# Mutations in a minibinder against a thioredoxin-related protein

The target is a thioredoxin-related protein from Alphaproteobacteria, or possibly one domain of it. Its site spans helices, loops and a short stretch of strand, mixing aromatic and aliphatic side chains with several charged ones.

Target sequence: MLRSFVLSAAMTVAFFSLAKAETVLLMAEERGCYWCARWTEEIGPIYPKTAVGKTAPLIRYNRRDETPDVLLTNSVRFTPTFILAHDGQEVGRIEGYPGEDFFWALLKSLFTDANIAIDETGKTNDS

Starting 64-residue minibinder: SLERFIRRMKAYIVRAEALLPQKEAEVAATGSPEVASFVDQLKDQIIATKRNKKGLERRLKANQ

All structures and binding effects described here are computed, and none is an experimental observation.

The binder's first helix lies against target Pro98, Phe102, Ala105 and Leu106. Its second runs from target Tyr34 and Trp35, past Phe78 and Glu95, to Leu106 and Asp113. Each mutant is made from and compared with the baseline, the best design up to that point.

## A48H

A48H, in the second helix, is predicted to be strongly deleterious. Binder Ala48 rests against target Phe78 and Glu95, whereas the histidine mutant cannot be placed reliably. The ring may be too large for the space a methyl group fills.

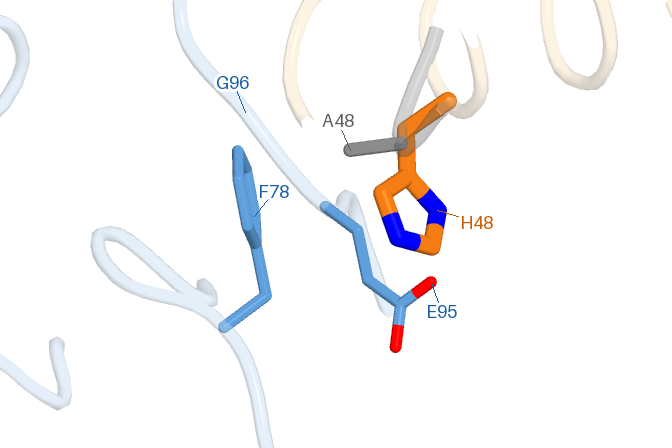
A48H beside target Phe78, Glu95 and Gly96, with the old side chain in gray, the new one in orange and target residues in blue. The close-ups each come from a single predicted structure, whose polar contacts are dashed; the text follows the consensus of the predictions, so the two can differ.

## Q45F

Q45F is expected to reduce affinity greatly. On the second helix, Gln45 touches target Trp35 and Tyr97 and hydrogen-bonds to the Tyr97 backbone. A phenyl ring cannot make that bond, and the mutant's binding mode is uncertain.

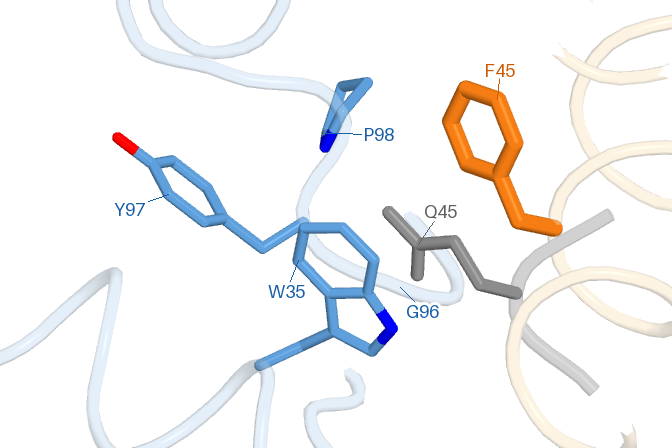
Q45F with target Trp35, Gly96, Tyr97 and Pro98.

## L56W

Late in the second helix, L56W is computed to be highly unfavorable. Binder Leu56 makes a hydrophobic contact with target Leu106. Tryptophan yields no dependable model of the complex, perhaps because its indole is too bulky.

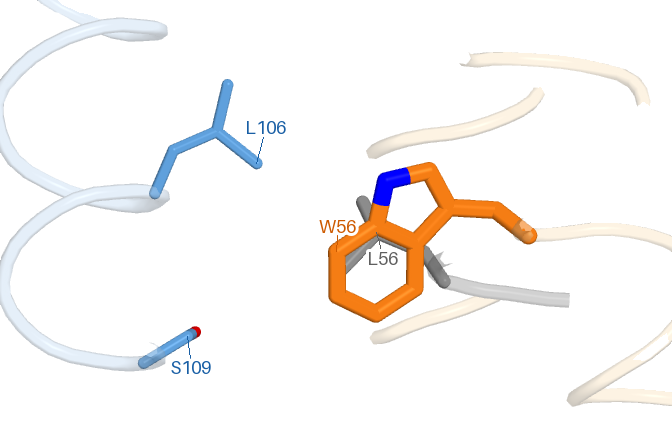
L56W near target Leu106 and Ser109.

## A48I

A48I is expected to hurt considerably. Isoleucine still meets target Phe78 and Glu95, but binder Ile47 loses its contact with Phe78, and binder Phe5 parts from target Phe102. The branched side chain may wedge the surfaces apart.

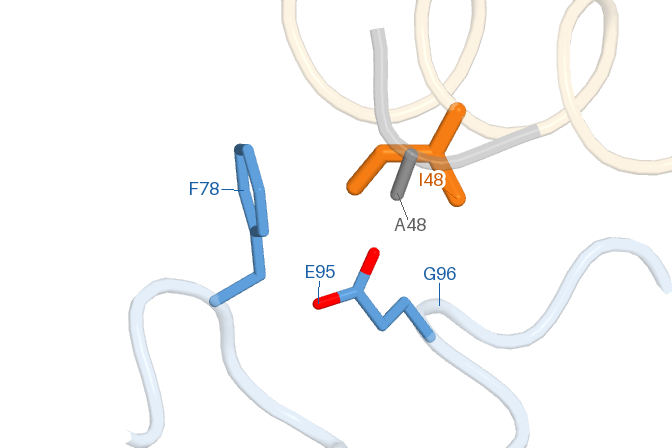
A48I with target Phe78, Glu95 and Gly96.

## N52I

N52I, in the second helix, is expected to enhance affinity greatly and becomes the baseline. Asn52 hydrogen-bonds to the backbone of target Glu95 and touches Leu106; isoleucine keeps only the Leu106 contact. The salt bridge from binder Arg8 to target Asp101 also disappears, as does the contact of binder Leu56 with Leu106. A nonpolar neighbor may suit the target leucine well enough to outweigh these losses.

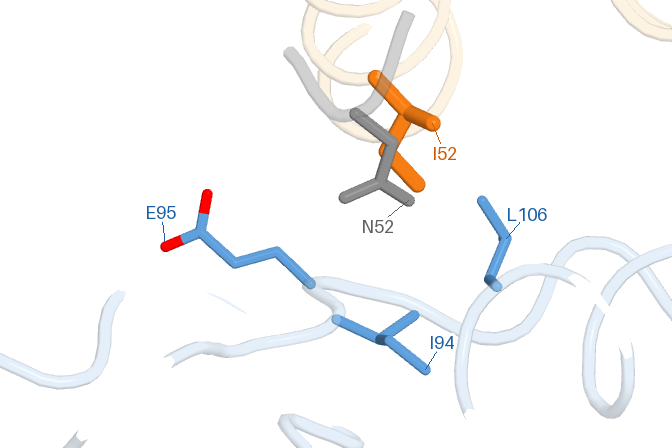
N52I beside target Ile94, Glu95 and Leu106.

## A48S

On the N52I baseline, A48S is predicted to be severely deleterious. Ala48 lies against target Phe78, but with serine the binder finds no well-defined position. Even a hydroxyl may be too much here, whether through its size or the cost of burying it.

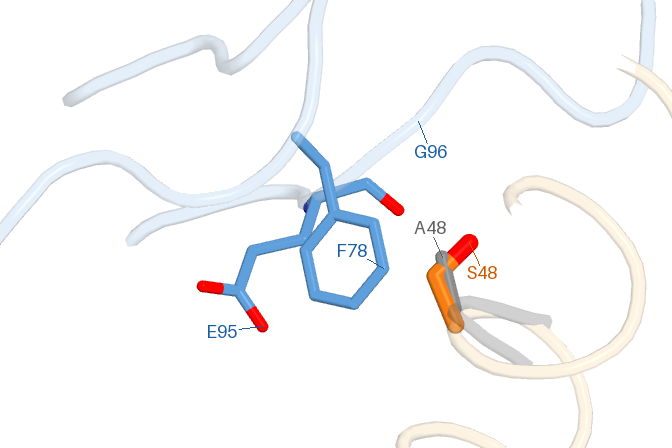
A48S laid onto the baseline's pose, with target Phe78, Glu95 and Gly96.

## R8F

The first-helix mutation R8F is computed to be very unfavorable. Binder Arg8 leans on target Phe102, and although two phenyl rings could in principle pack together, no reliable complex emerges. Arginine's flexibility, or its charge near target Asp101, may matter.

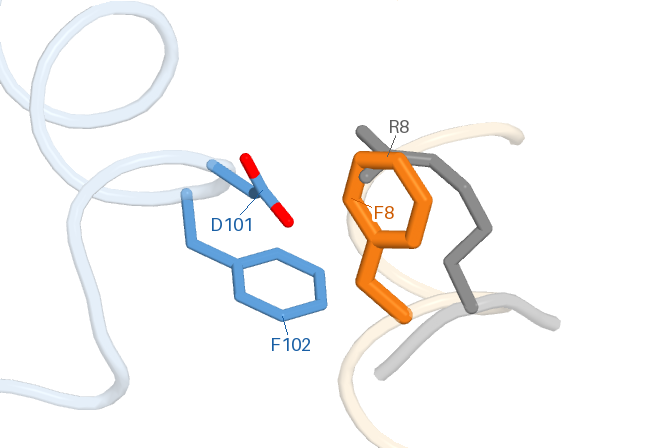
R8F superimposed on the baseline's pose, near target Asp101 and Phe102.

## Y12L

Y12L is predicted to be neutral and is not kept. Leucine preserves the contacts that this first-helix tyrosine makes with target Pro98 and Phe102, and binder Arg8 regains its salt bridge to target Asp101. The aromatic ring appears dispensable.

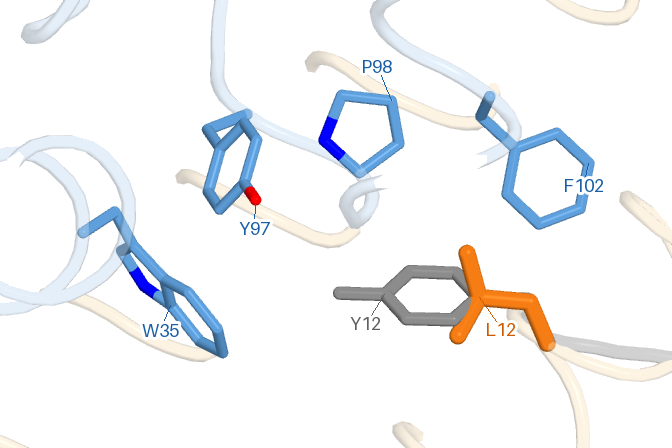
Y12L among target Trp35, Tyr97, Pro98 and Phe102.

## A48N

A48N is expected to reduce affinity sharply. Asparagine retains alanine's contact with target Phe78 and reaches Glu95, but binder Ile47 comes away from Phe78. The same loss accompanies A48I, suggesting that extra volume, polar or not, disturbs the neighboring packing.

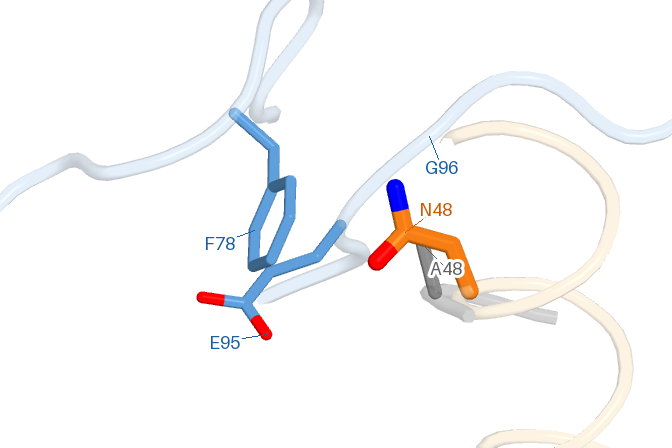
A48N next to target Phe78, Glu95 and Gly96.

## Q45H

Q45H is predicted to be beneficial and joins N52I in the baseline. Histidine stays against target Trp35 but gives up glutamine's hydrogen bond to the Tyr97 backbone. Binder Ile52 now reaches target Pro98, and binder Leu56 returns to target Leu106. A compact, polar ring may fit beside the tryptophan while letting the helix settle more closely.

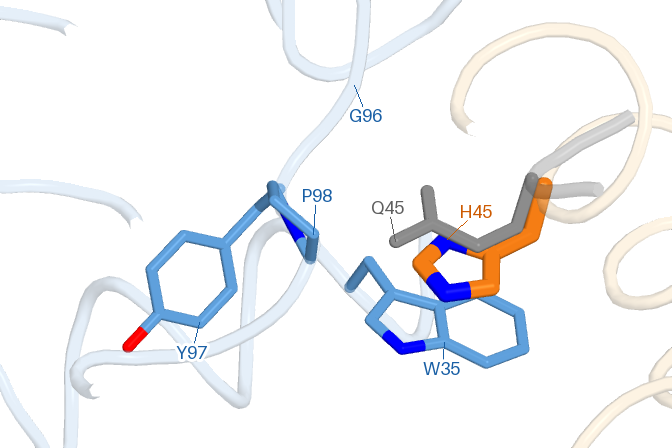
Q45H with target Trp35, Gly96, Tyr97 and Pro98.

## R59K

Near the end of the second helix, R59K is expected to make little difference, and Arg59 stays. Lysine maintains the salt bridge with target Asp113 and adds a hydrogen bond to Ser109. Either positive side chain seems adequate.

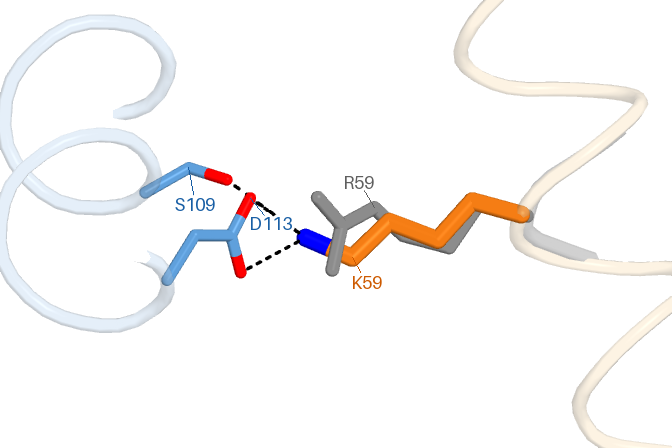
R59K beside target Ser109 and Asp113.

## Y12R

Y12R is computed to be neutral, leaving the baseline unchanged. Where tyrosine packs against target Pro98 and Phe102, arginine touches Phe102, hydrogen-bonds to the Pro98 backbone and forms a salt bridge with Asp101. These polar interactions may only repay the cost of desolvating and ordering a long, charged side chain.

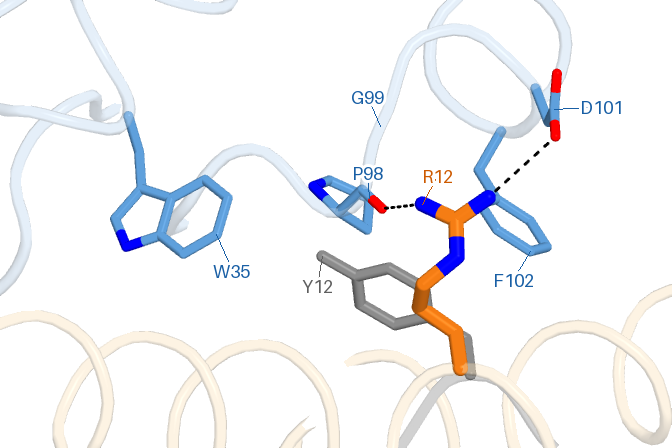
Y12R with target Trp35, Pro98, Gly99, Asp101 and Phe102.

## A29E

A29E is predicted to be neutral and is not carried forward. Neither alanine nor glutamate makes a persistent contact with the target from this first-helix position, which probably explains the indifference.

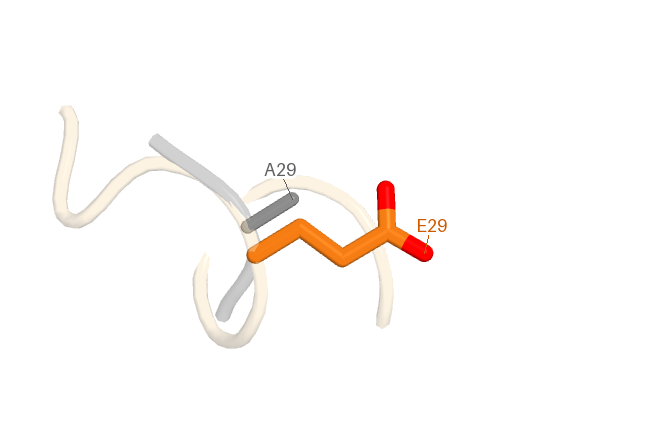
A29E, with no target residue close enough to be drawn.

## H45F

H45F is expected to hurt badly. Phenylalanine extends histidine's packing from target Trp35 to Tyr97 and Pro98. Meanwhile, binder Gln41 shifts its packing from Trp35 to target Cys33 and Tyr34, and binder Arg8 trades a hydrogen bond to the backbone of target Asp101 for a salt bridge with that residue. Together with Q45F, this suggests that broader packing cannot replace polarity at position 45.

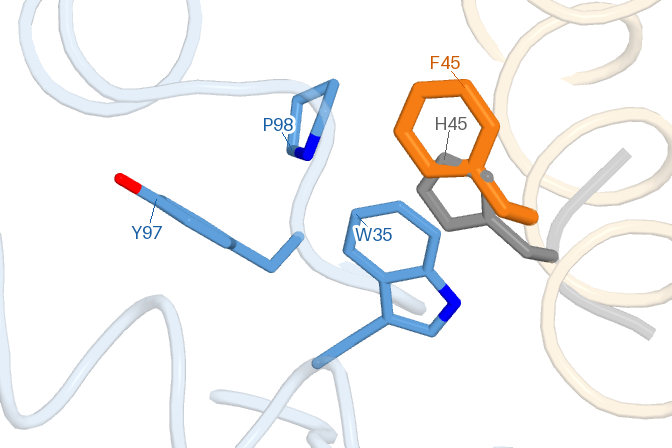
H45F against target Trp35, Tyr97 and Pro98.

## T49I

T49I is expected to leave affinity about the same and is not retained. Thr49, on the second helix, only grazes target Pro98, while isoleucine packs against both Gly96 and Pro98. Losses elsewhere may cancel the gain: binder Asp44 leaves target Phe78, and binder Ile52 leaves Pro98.

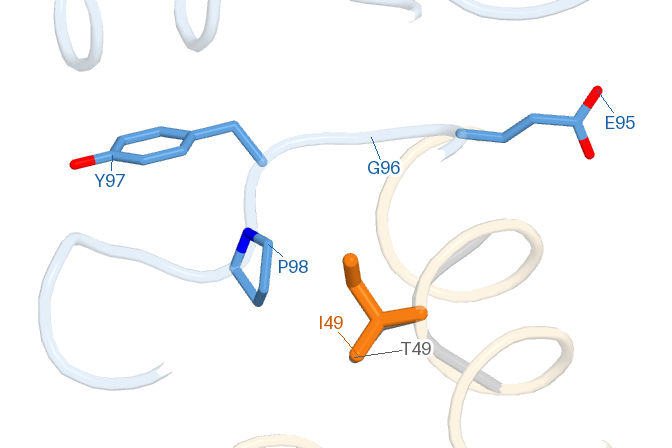
T49I alongside target Glu95, Gly96, Tyr97 and Pro98.

## H45M

H45M is computed to be strongly unfavorable. With the histidine against target Trp35 replaced, the binder's placement becomes uncertain. Methionine is flexible and slimmer than phenylalanine, so lost polarity is a likelier cause than bulk alone.

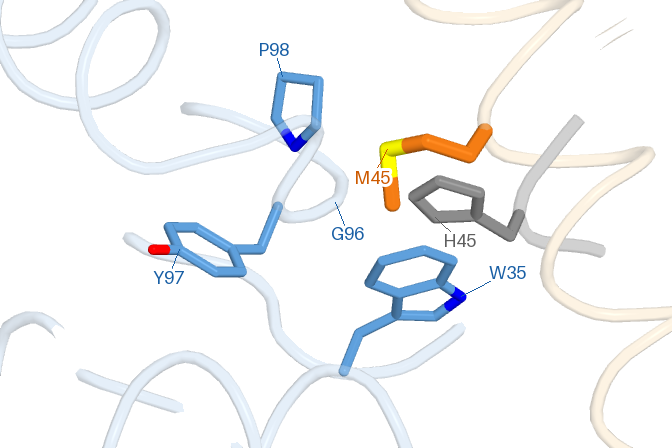
H45M near target Trp35, Gly96, Tyr97 and Pro98.

## H45L

H45L is predicted to be highly deleterious. Leucine touches target Trp35 as histidine does, but binder Ile52 and Leu56 lose the contacts gained with Q45H. Binder Gln41 exchanges its packing against Trp35 for a hydrogen bond from its own backbone, and binder Tyr12 gains one to the backbone of target Pro98. A nonpolar residue here again appears to seat the helix less well.

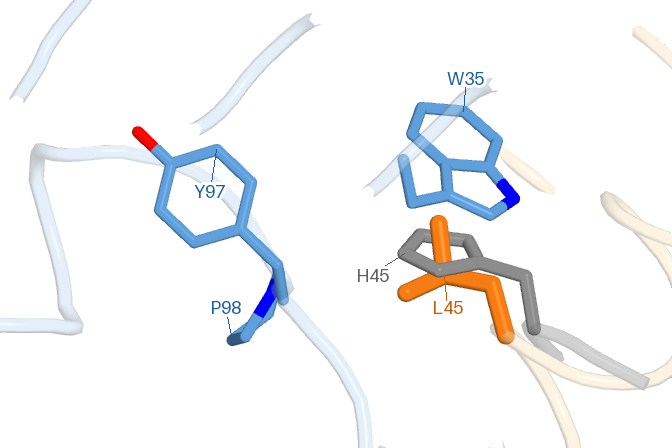
H45L with target Trp35, Tyr97 and Pro98.

## Q41Y

A large reduction in affinity is expected for Q41Y. On the second helix, Gln41 hydrogen-bonds to the backbone of target Gly32 and Tyr34 and rests on Trp35. The tyrosine mutant gives no trustworthy arrangement, plausibly because a rigid phenol cannot reproduce the amide's bonding geometry.

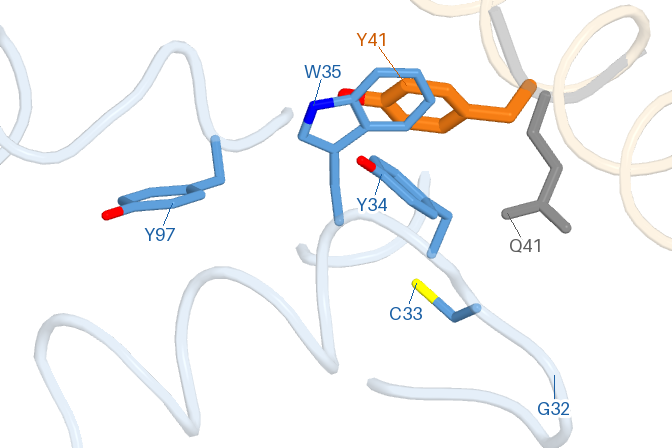
Q41Y laid onto the baseline's pose, with target Gly32, Cys33, Tyr34, Trp35 and Tyr97.

## Q45H/N52I and the target's preferences

The best design overall carries Q45H/N52I. It is predicted to bind far better than the start, and its interface is modelled with confidence.

Final sequence: SLERFIRRMKAYIVRAEALLPQKEAEVAATGSPEVASFVDQLKDHIIATKRIKKGLERRLKANQ

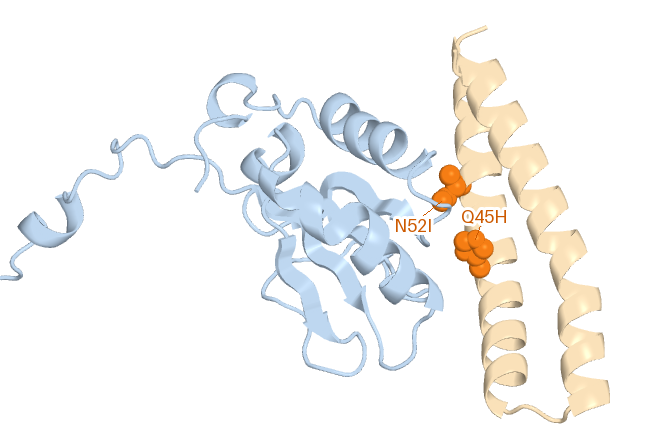
The whole final complex, with the target in pale blue, the binder in pale orange and the Q45H/N52I side chains as orange spheres.

On the binder's first helix, the predictions favor covering target Phe102 and its neighbors with Phe5, Arg8, Met9 and Tyr12. Position 12 accepts leucine or arginine equally well, whereas phenylalanine at position 8 is strongly disfavored.

On the second helix, they favor a hydrogen-bonding glutamine at 41 for the backbone of target Gly32 and Tyr34, and a polar residue at 45, preferably histidine, against Trp35. Binder Phe38 and Leu42, which are not varied, complete the packing around that tryptophan. Further along, the preferred residues are alanine at 48 against target Phe78, isoleucine at 52 and leucine at 56 against Leu106, and arginine or lysine at 59 opposite Asp113.

The predictions argue against enlarging Ala48 even to serine, placing a nonpolar side chain at 45, or introducing a bulky aromatic at 41 or 56. Close fit and suitable polarity at these positions appear to matter more than additional contacts.